Changing a minibinder against metallopeptidase immA

The target is metallopeptidase immA from Lachnospiraceae, possibly a single domain of it.

Target sequence: MRKNQIKNTVNDLIETYGTRNPYLLASYLDVTIQYGDLGELQGCYMKIWDKKFIYINDRIEDDKLRDTVVAHELAHSIMHNEDYYFFSYGKQFQSNKTEIEAHTFAAELLIPDETIIEHPGYTLDQLSSLTGYAERLVSFKRL

Starting binder: MDEEKEEIEKLFEDFLEQLEEAEEILKENGEDDPEAKEKIILKYIKNFIKMLNEIQKKRKKKQ

This is the structural model for those sequences.
Amino acid sequence: MRKNQIKNTVNDLIETYGTRNPYLLASYLDVTIQYGDLGELQGCYMKIWDKKFIYINDRIEDDKLRDTVVAHELAHSIMHNEDYYFFSYGKQFQSNKTEIEAHTFAAELLIPDETIIEHPGYTLDQLSSLTGYAERLVSFKRL
Amino acid sequence: MDEEKEEIEKLFEDFLEQLEEAEEILKENGEDDPEAKEKIILKYIKNFIKMLNEIQKKRKKKQ
């Protein structure tokens, strides 16, 4: 999926449901969010018998990181066809393409275009400090 | 390549097989309504997460 198609998908969701909040979007899309100790995994997405589940590591203390993981897993529920996806910063369990698409979706959902437009010349580090999101997430944002 | 990744993938495949067996039992007993299916999915996911943690404990012992 091209990056502009991902941005359009995100914009359509926001227009349809009136929110950027990934927790509310999951609810509207019948995606169940659960929490548990996943060890070193940040989160995972599972589709079982046509029911969709997102599991988030309950060790995550930072709200922005948690929101990022939720948005990342939500992307799999919307754009990707495999029955499971596991997210870990140090390891890649699925194809690089689907993970890049999930990161792009999360960045487009969580970071409005206005944030970038209103801060011309900001580096990734400065945008990360401004938003509270990791530099890696910010790096996937495009205008 | 990570041995942990392969173990987790195998664990998930086993988990799906166990769920398929459980679904067949529900169908045989006429108990396969959507609410019953969700409850058994959540029960099996809980066990999957428990076993996932066991794989990670094994990794810490090797270190």
């Amino acid at each position: 999926m091209r990056k502009n198609q991902i941005k359009n998908t995100v914009n359509d969701l926001i227009e349809t449901y009136g929110t950027r909040n990934p927790y509310l979007l999951a609810s509207y899309l019948d995606v169940t969010i659960q929490y548990g100790d996943l060890g070193e995994l940040q989160g995972c997405y599972m589709k079982i018998w046509d029911k969709k589940f997102i599991y988030i590591n309950d060790r995550i203390e930072d709200d922005k990181l948690r929101d990022t993981v939720v948005a990342h897993e939500l992307a799999h529920s919307i754009m990707h066809n495999e029955d499971y996806y596991f997210f870990s910063y140090g390891k890649q369990f699925q194809s690089n393409k689907t993970e890049i698409e999930a990161h792009t979706f999360a960045a487009e959902l969580l970071i409005p275009d206005e944030t970038i437009i209103e801060h011309p010349g900001y580096t990734l580090d400065q945008l990360s400090s401004l938003t509270g999101y990791a530099e890696r997430l910010v790096s996937f944002k495009r205008l | 390549m990570d041995e942990e990744k392969e173990e987790i993938e195998k664990l998930f495949e086993d988990f799906l097989e166990q769920l398929e067996e459980a679904e067949e039992i529900l169908k045989e007993n006429g108990e396969d309504d959507p609410e019953a299916k969700e409850k058994i999915i959540l029960k099996y996911i809980k066990n999957f997460i428990k076993m996932l943690n066991e794989i990670q404990k094994k990794r810490k012992k090797k270190q």

All structures and effects on binding here are a model's predictions, presumably reasonable but not measured.

Trial 1. F12Y is predicted to be equivalent to the starting design. In the binder's first helix, F12 lies against the target's M46, Y84 and F86. Tyrosine keeps the aromatic neighbors but loses M46, and its hydroxyl finds no hydrogen bond to the target. Phenylalanine stays.

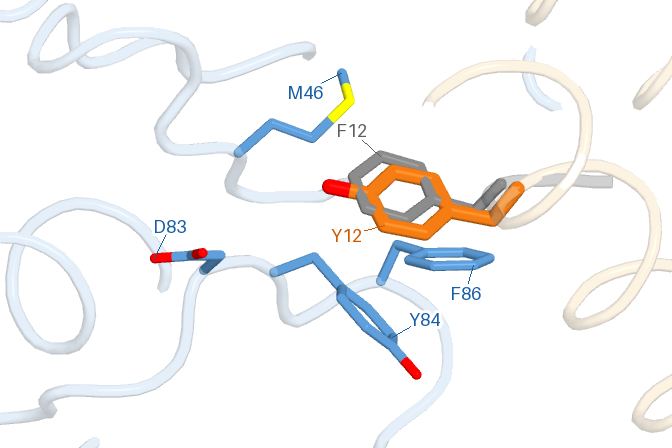
F12Y near target M46, D83, Y84 and F86, with the old side chain gray, the new one orange and target residues blue. Here and below, any dashes link polar atoms that lie close in one sampled model; only those that persist from model to model count as bonds in the text.

Trial 2. The I49F variant is predicted to be the stronger binder. From the second helix, isoleucine touches the target's L38 and Y55. Phenylalanine also reaches C44 and M46, so the larger ring plausibly covers this nonpolar patch more fully. The change is kept.

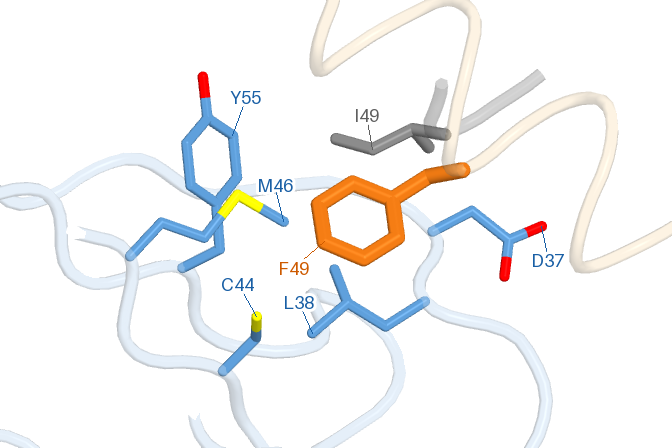
I49F with target D37, L38, C44, M46 and Y55.

Trial 3. K37F is a predicted setback against the best design so far. Either side chain rests on the target's W49 from the second helix, so the ring gains no new partner. Meanwhile binder E38 and L42 lose target F53, and binder I45 loses target I48, which may explain the cost. Lysine stays.

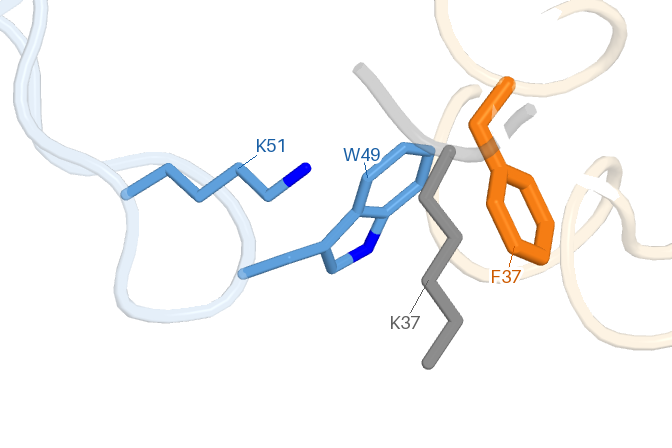
K37F with target W49 and K51.

Trial 4. Once F12I and K37H are introduced, the modelled interaction weakens. I12 trades the target's M46 for F93, while H37 remains on target W49. Binder E38 and L42 again lose target F53, as with K37F, so position 37 may share the blame. Neither change is kept.

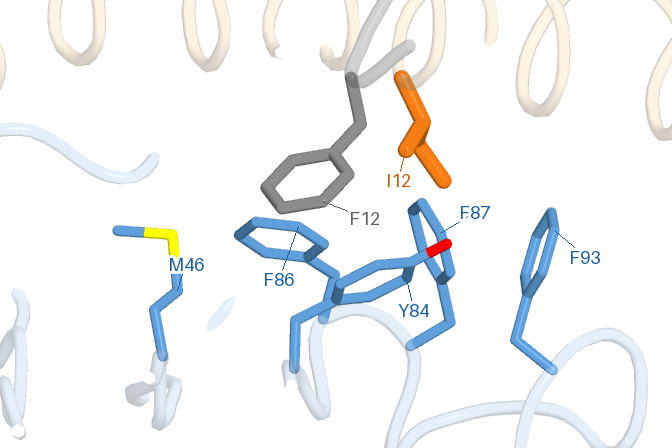
F12I with target M46, Y84, F86, F87 and F93.

Trial 5. With F12W and N53V, predicted affinity increases. Tryptophan sets a broader ring against the target's M46 and Y84, though it misses F86 in this model. In the second helix, N53 only grazes the target, whereas valine settles against its D37. Either could help, and both are carried forward.

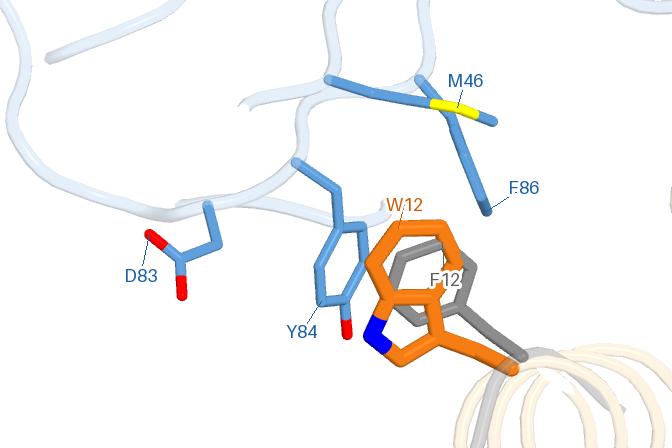
F12W with target M46, D83, Y84 and F86.

Trial 6. Carrying I8F, the binder is expected to bind like the best design so far. I8, in the first helix, meets the target's F86 and F93, while phenylalanine makes no lasting contact. That this costs nothing suggests a modest role for the position. Isoleucine stays.

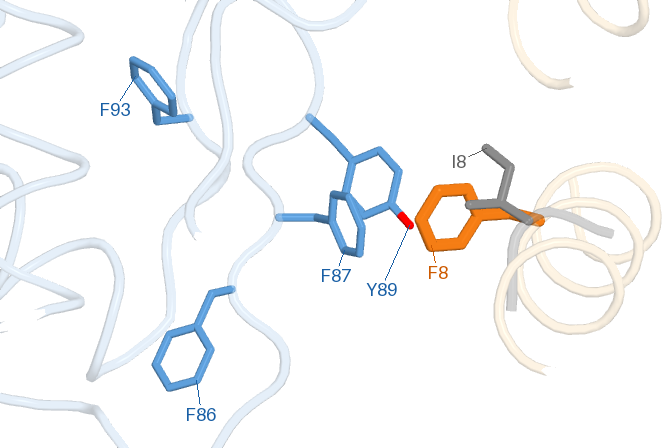
I8F with target F86, F87, Y89 and F93.

Trial 7. K5R with E23M is computed to be equivalent to the best design so far. Both lie in the first helix. Arginine gives up lysine's contact with the target's F93, and methionine rests on target W49 as glutamate does. Gains and losses elsewhere may cancel, and neither change is kept.

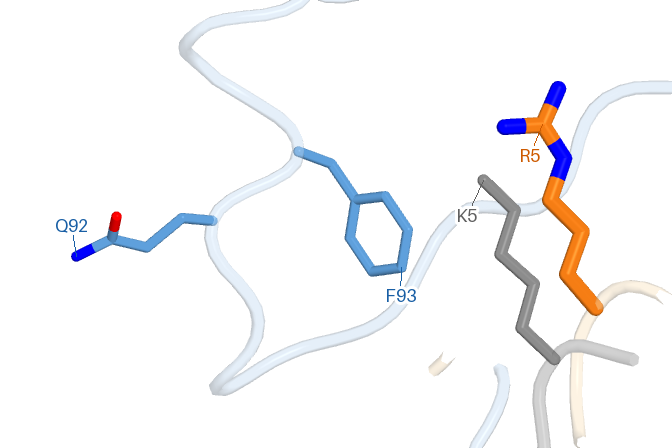
K5R with target Q92 and F93.

Trial 8. The variant with L42Q and I45R is predicted to be much the weaker binder. From the second helix, L42 covers the target's Q34, F53 and Y55, and I45 covers M46, I48 and Y55. Glutamine makes no steady contact. Arginine keeps Y55 and hydrogen-bonds to Q34, but leaves M46 and I48. A new polar bond apparently cannot repay so much lost hydrophobic packing, and the pair is dropped.

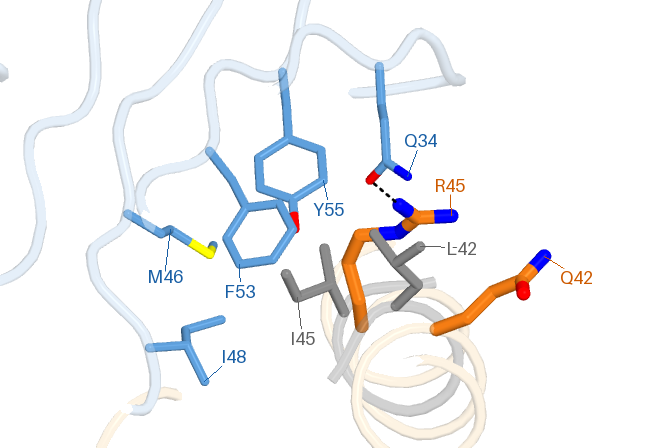
L42Q and I45R with target Q34, M46, I48, F53 and Y55.

Trial 9. I45Y is a large predicted setback. Tyrosine keeps the target's M46 and Y55 and adds Q34 and F53, but loses I48. Like arginine, it is longer and more polar than isoleucine, suggesting that this site needs a compact nonpolar group more than extra neighbors. Isoleucine stays.

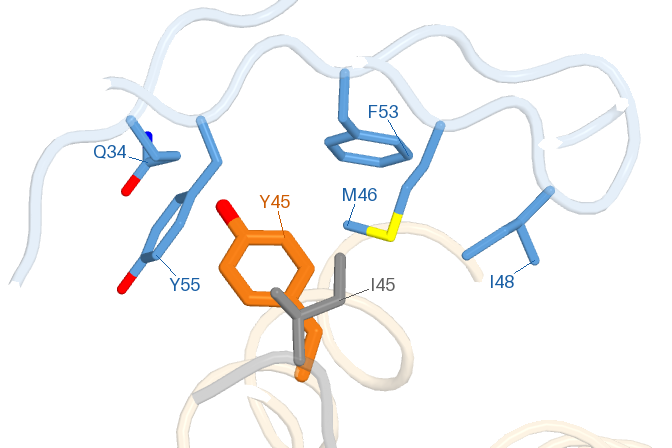
I45Y with target Q34, M46, I48, F53 and Y55.

Trial 10. Once E23R and I40V are introduced, the predicted interaction strengthens. Arginine takes glutamate's place against the target's W49, where a positive charge could favor the indole ring. Position 40, in the second helix, only brushes W49 before and after, while binder L26 newly joins that ring. The credit cannot be divided, and both changes are kept.

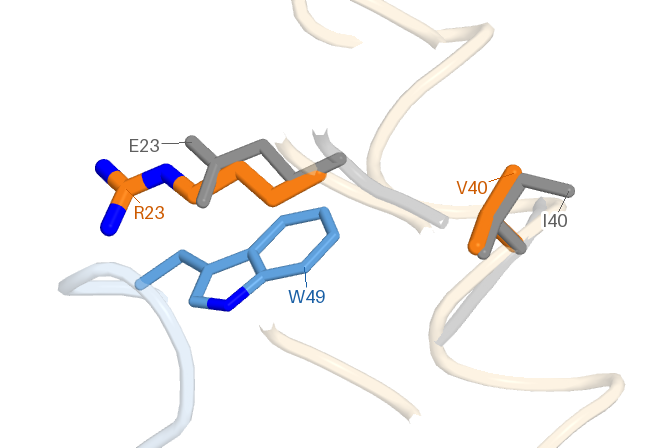
E23R and I40V with target W49.

Trial 11. With R23K and K37E, computed affinity is maintained. Both positions still touch the target's W49, although binder L26 no longer does. Position 23 remains positive, and the charge reversal at 37 suggests that lysine's charge is dispensable there. Neither change is adopted.

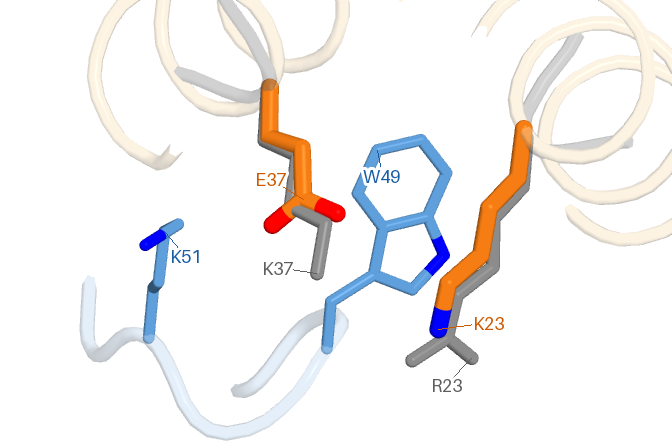
R23K and K37E with target W49 and K51.

Trial 12. Carrying R23Q and I41L, the binder is predicted to bind worse than the best design so far. Glutamine stays on the target's W49 but without a charge. Leucine, in the second helix, keeps isoleucine's partners, target I48, W49 and F53. Binder L26 loses W49 and binder E38 loses F53. Charge or shape could be responsible, and both changes are dropped.

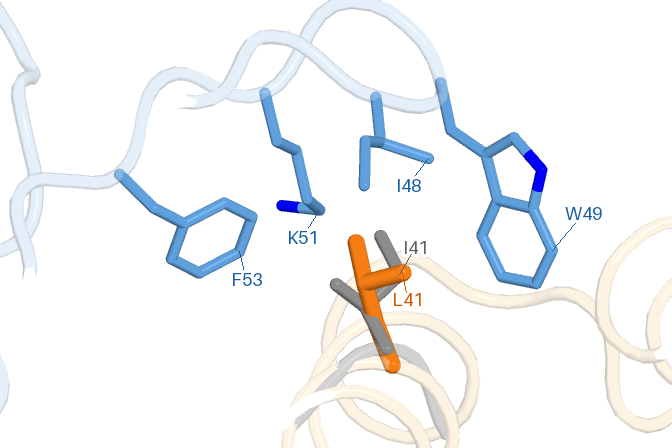
I41L with target I48, W49, K51 and F53.

Trial 13. I8Y with E38H is predicted to be equivalent to the best design so far. Tyrosine retains the target's F86 and F93 and adds a hydrogen bond to its E40. In the second helix, histidine keeps target F53 but exchanges K51 for T32. The new bond brings no net gain in this pairing, and neither change is kept.

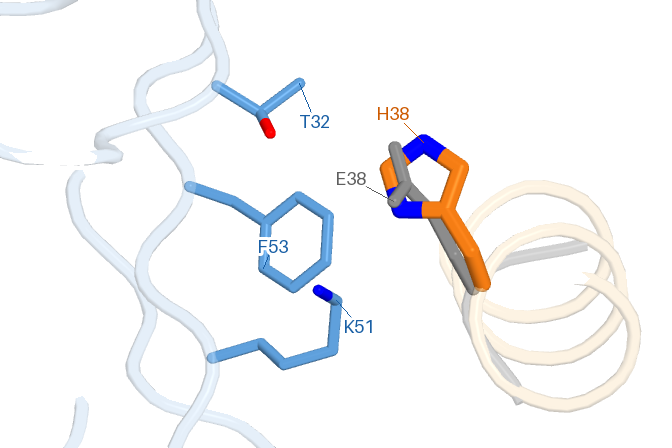
E38H with target T32, K51 and F53.

Trial 14. The variant with L19I and R23W is modelled as the weaker binder. L19 spans the target's I48 and W49 from the first helix, whereas isoleucine reaches only W49. Tryptophan still meets W49, but binder L26 loses it. Shorter reach at 19 or lost charge at 23 may outweigh a new hydrogen bond from binder E20 to W49. The pair is discarded.

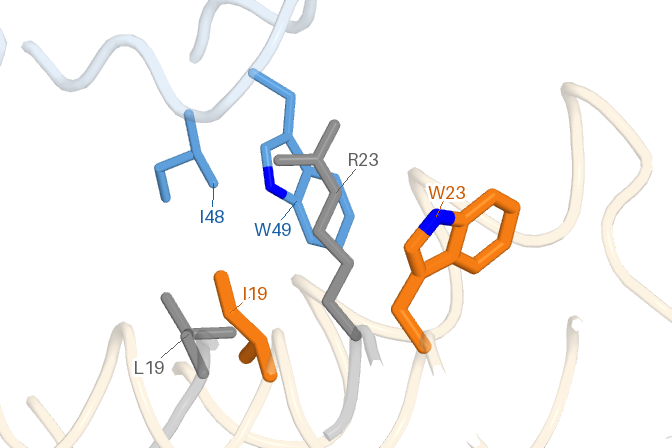
L19I and R23W with target I48 and W49.

Trial 15. L42I is a neutral change in the prediction. Isoleucine holds the target's Q34 and F53 but lets go of Y55, and binder E38 gains a hydrogen bond to target T32. A similar aliphatic group seems to serve equally well here. Leucine stays.

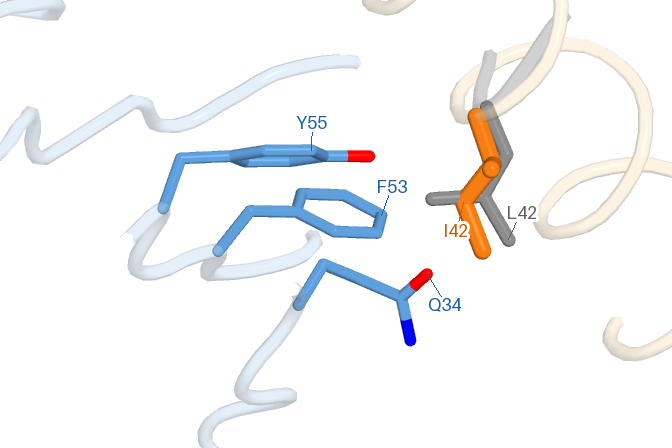
L42I with target Q34, F53 and Y55.

Trial 16. Once I41T is introduced, the computed interaction weakens. Threonine retains the target's I48 and F53 but loses W49, as does binder L26. A smaller, polar side chain probably fills this hydrophobic site less well. Isoleucine stays.

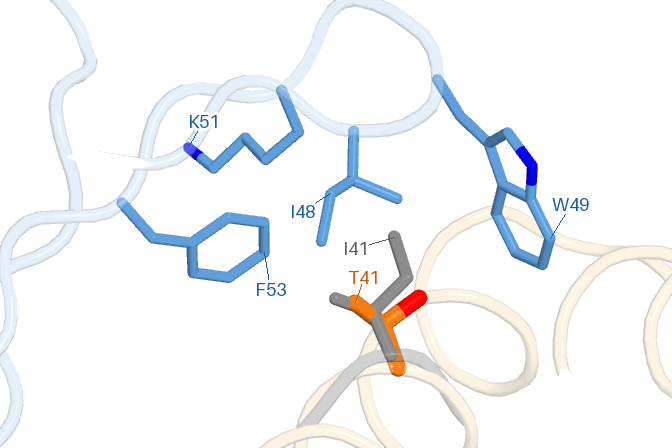
I41T with target I48, W49, K51 and F53.

Trial 17. With W12I and K37L, predicted affinity decreases. In the best design so far, W12 touches the target's M46, Y84 and F86; isoleucine gives up M46. Leucine remains on target W49. Since F12Y loses M46 harmlessly, the missing ring or the change at 37 is a likelier cause than that contact alone. Neither change is kept.

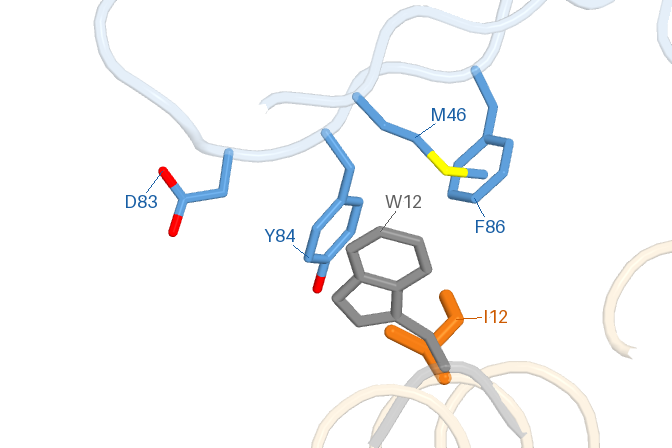
W12I with target M46, D83, Y84 and F86.

Trial 18. Carrying F49A, the binder is expected to bind like the best design so far. Alanine keeps only the target's Y55, abandoning L38, C44 and M46. Small gains appear elsewhere, but the contacts do not explain this tolerance, which casts doubt on a simple filling account of I49F. Phenylalanine stays.

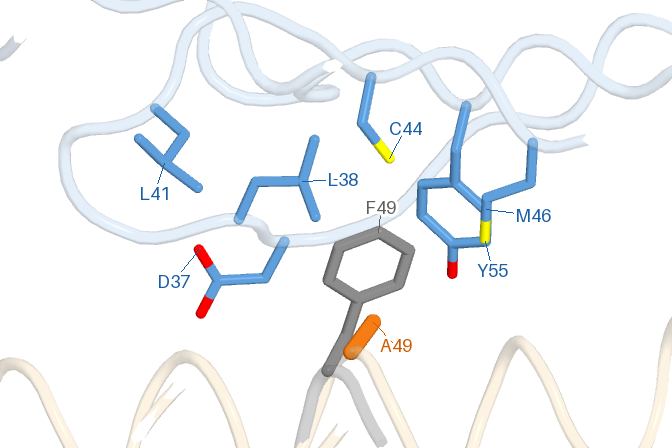
F49A with target D37, L38, L41, C44, M46 and Y55.

Trial 19. E20I with R23N is predicted to be far weaker than the best design so far. In the first helix, E20 skims the target's W49, and isoleucine makes no steady contact. The short, neutral asparagine still touches W49, while binder L26 loses it and binder E38 gains a salt bridge to target K51. Lost charge at 23 may contribute, but these shifts hardly account for so large a drop. Both changes are dropped.

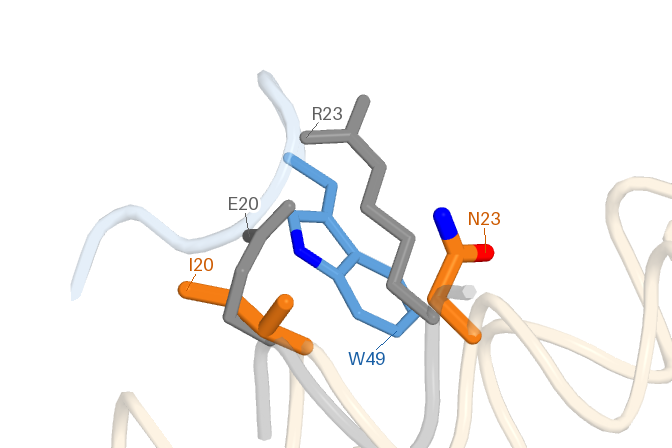
E20I and R23N with target W49.

The best design overall comes from trial 10 and carries F12W, E23R, I40V, I49F and N53V. It is predicted to bind far better than the start, with a confidently modelled interface.

Final binder: MDEEKEEIEKLWEDFLEQLEEAREILKENGEDDPEAKEKVILKYIKNFFKMLVEIQKKRKKKQ

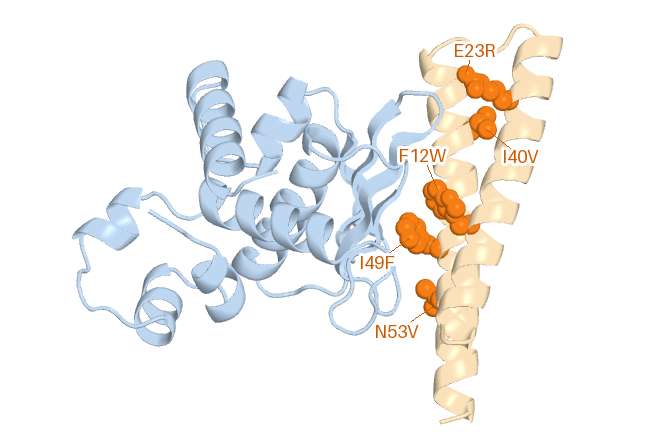
The final complex, with the target pale blue, the binder pale orange and side chains that differ from the start as orange spheres.

The predictions favor a binder that covers the target's strand residues M46, I48, F53 and Y55 with compact hydrophobic side chains. Isoleucine at binder positions 45 and 41 has the clearest support, and leucine or isoleucine suits 42. An aromatic ring is favored at 12, facing target Y84 and F86. Phenylalanine at 49 improves on isoleucine, though alanine is later tolerated, and position 8 is permissive.

Around the target's loop residue W49, the predictions favor leucine at binder position 19, arginine or lysine at 23, and a flexible charged residue at 37, although this evidence comes mostly from paired changes. They disfavor long or bulky polar groups at 45, threonine at 41, phenylalanine at 37, and hydrogen bonds gained at the expense of hydrophobic packing.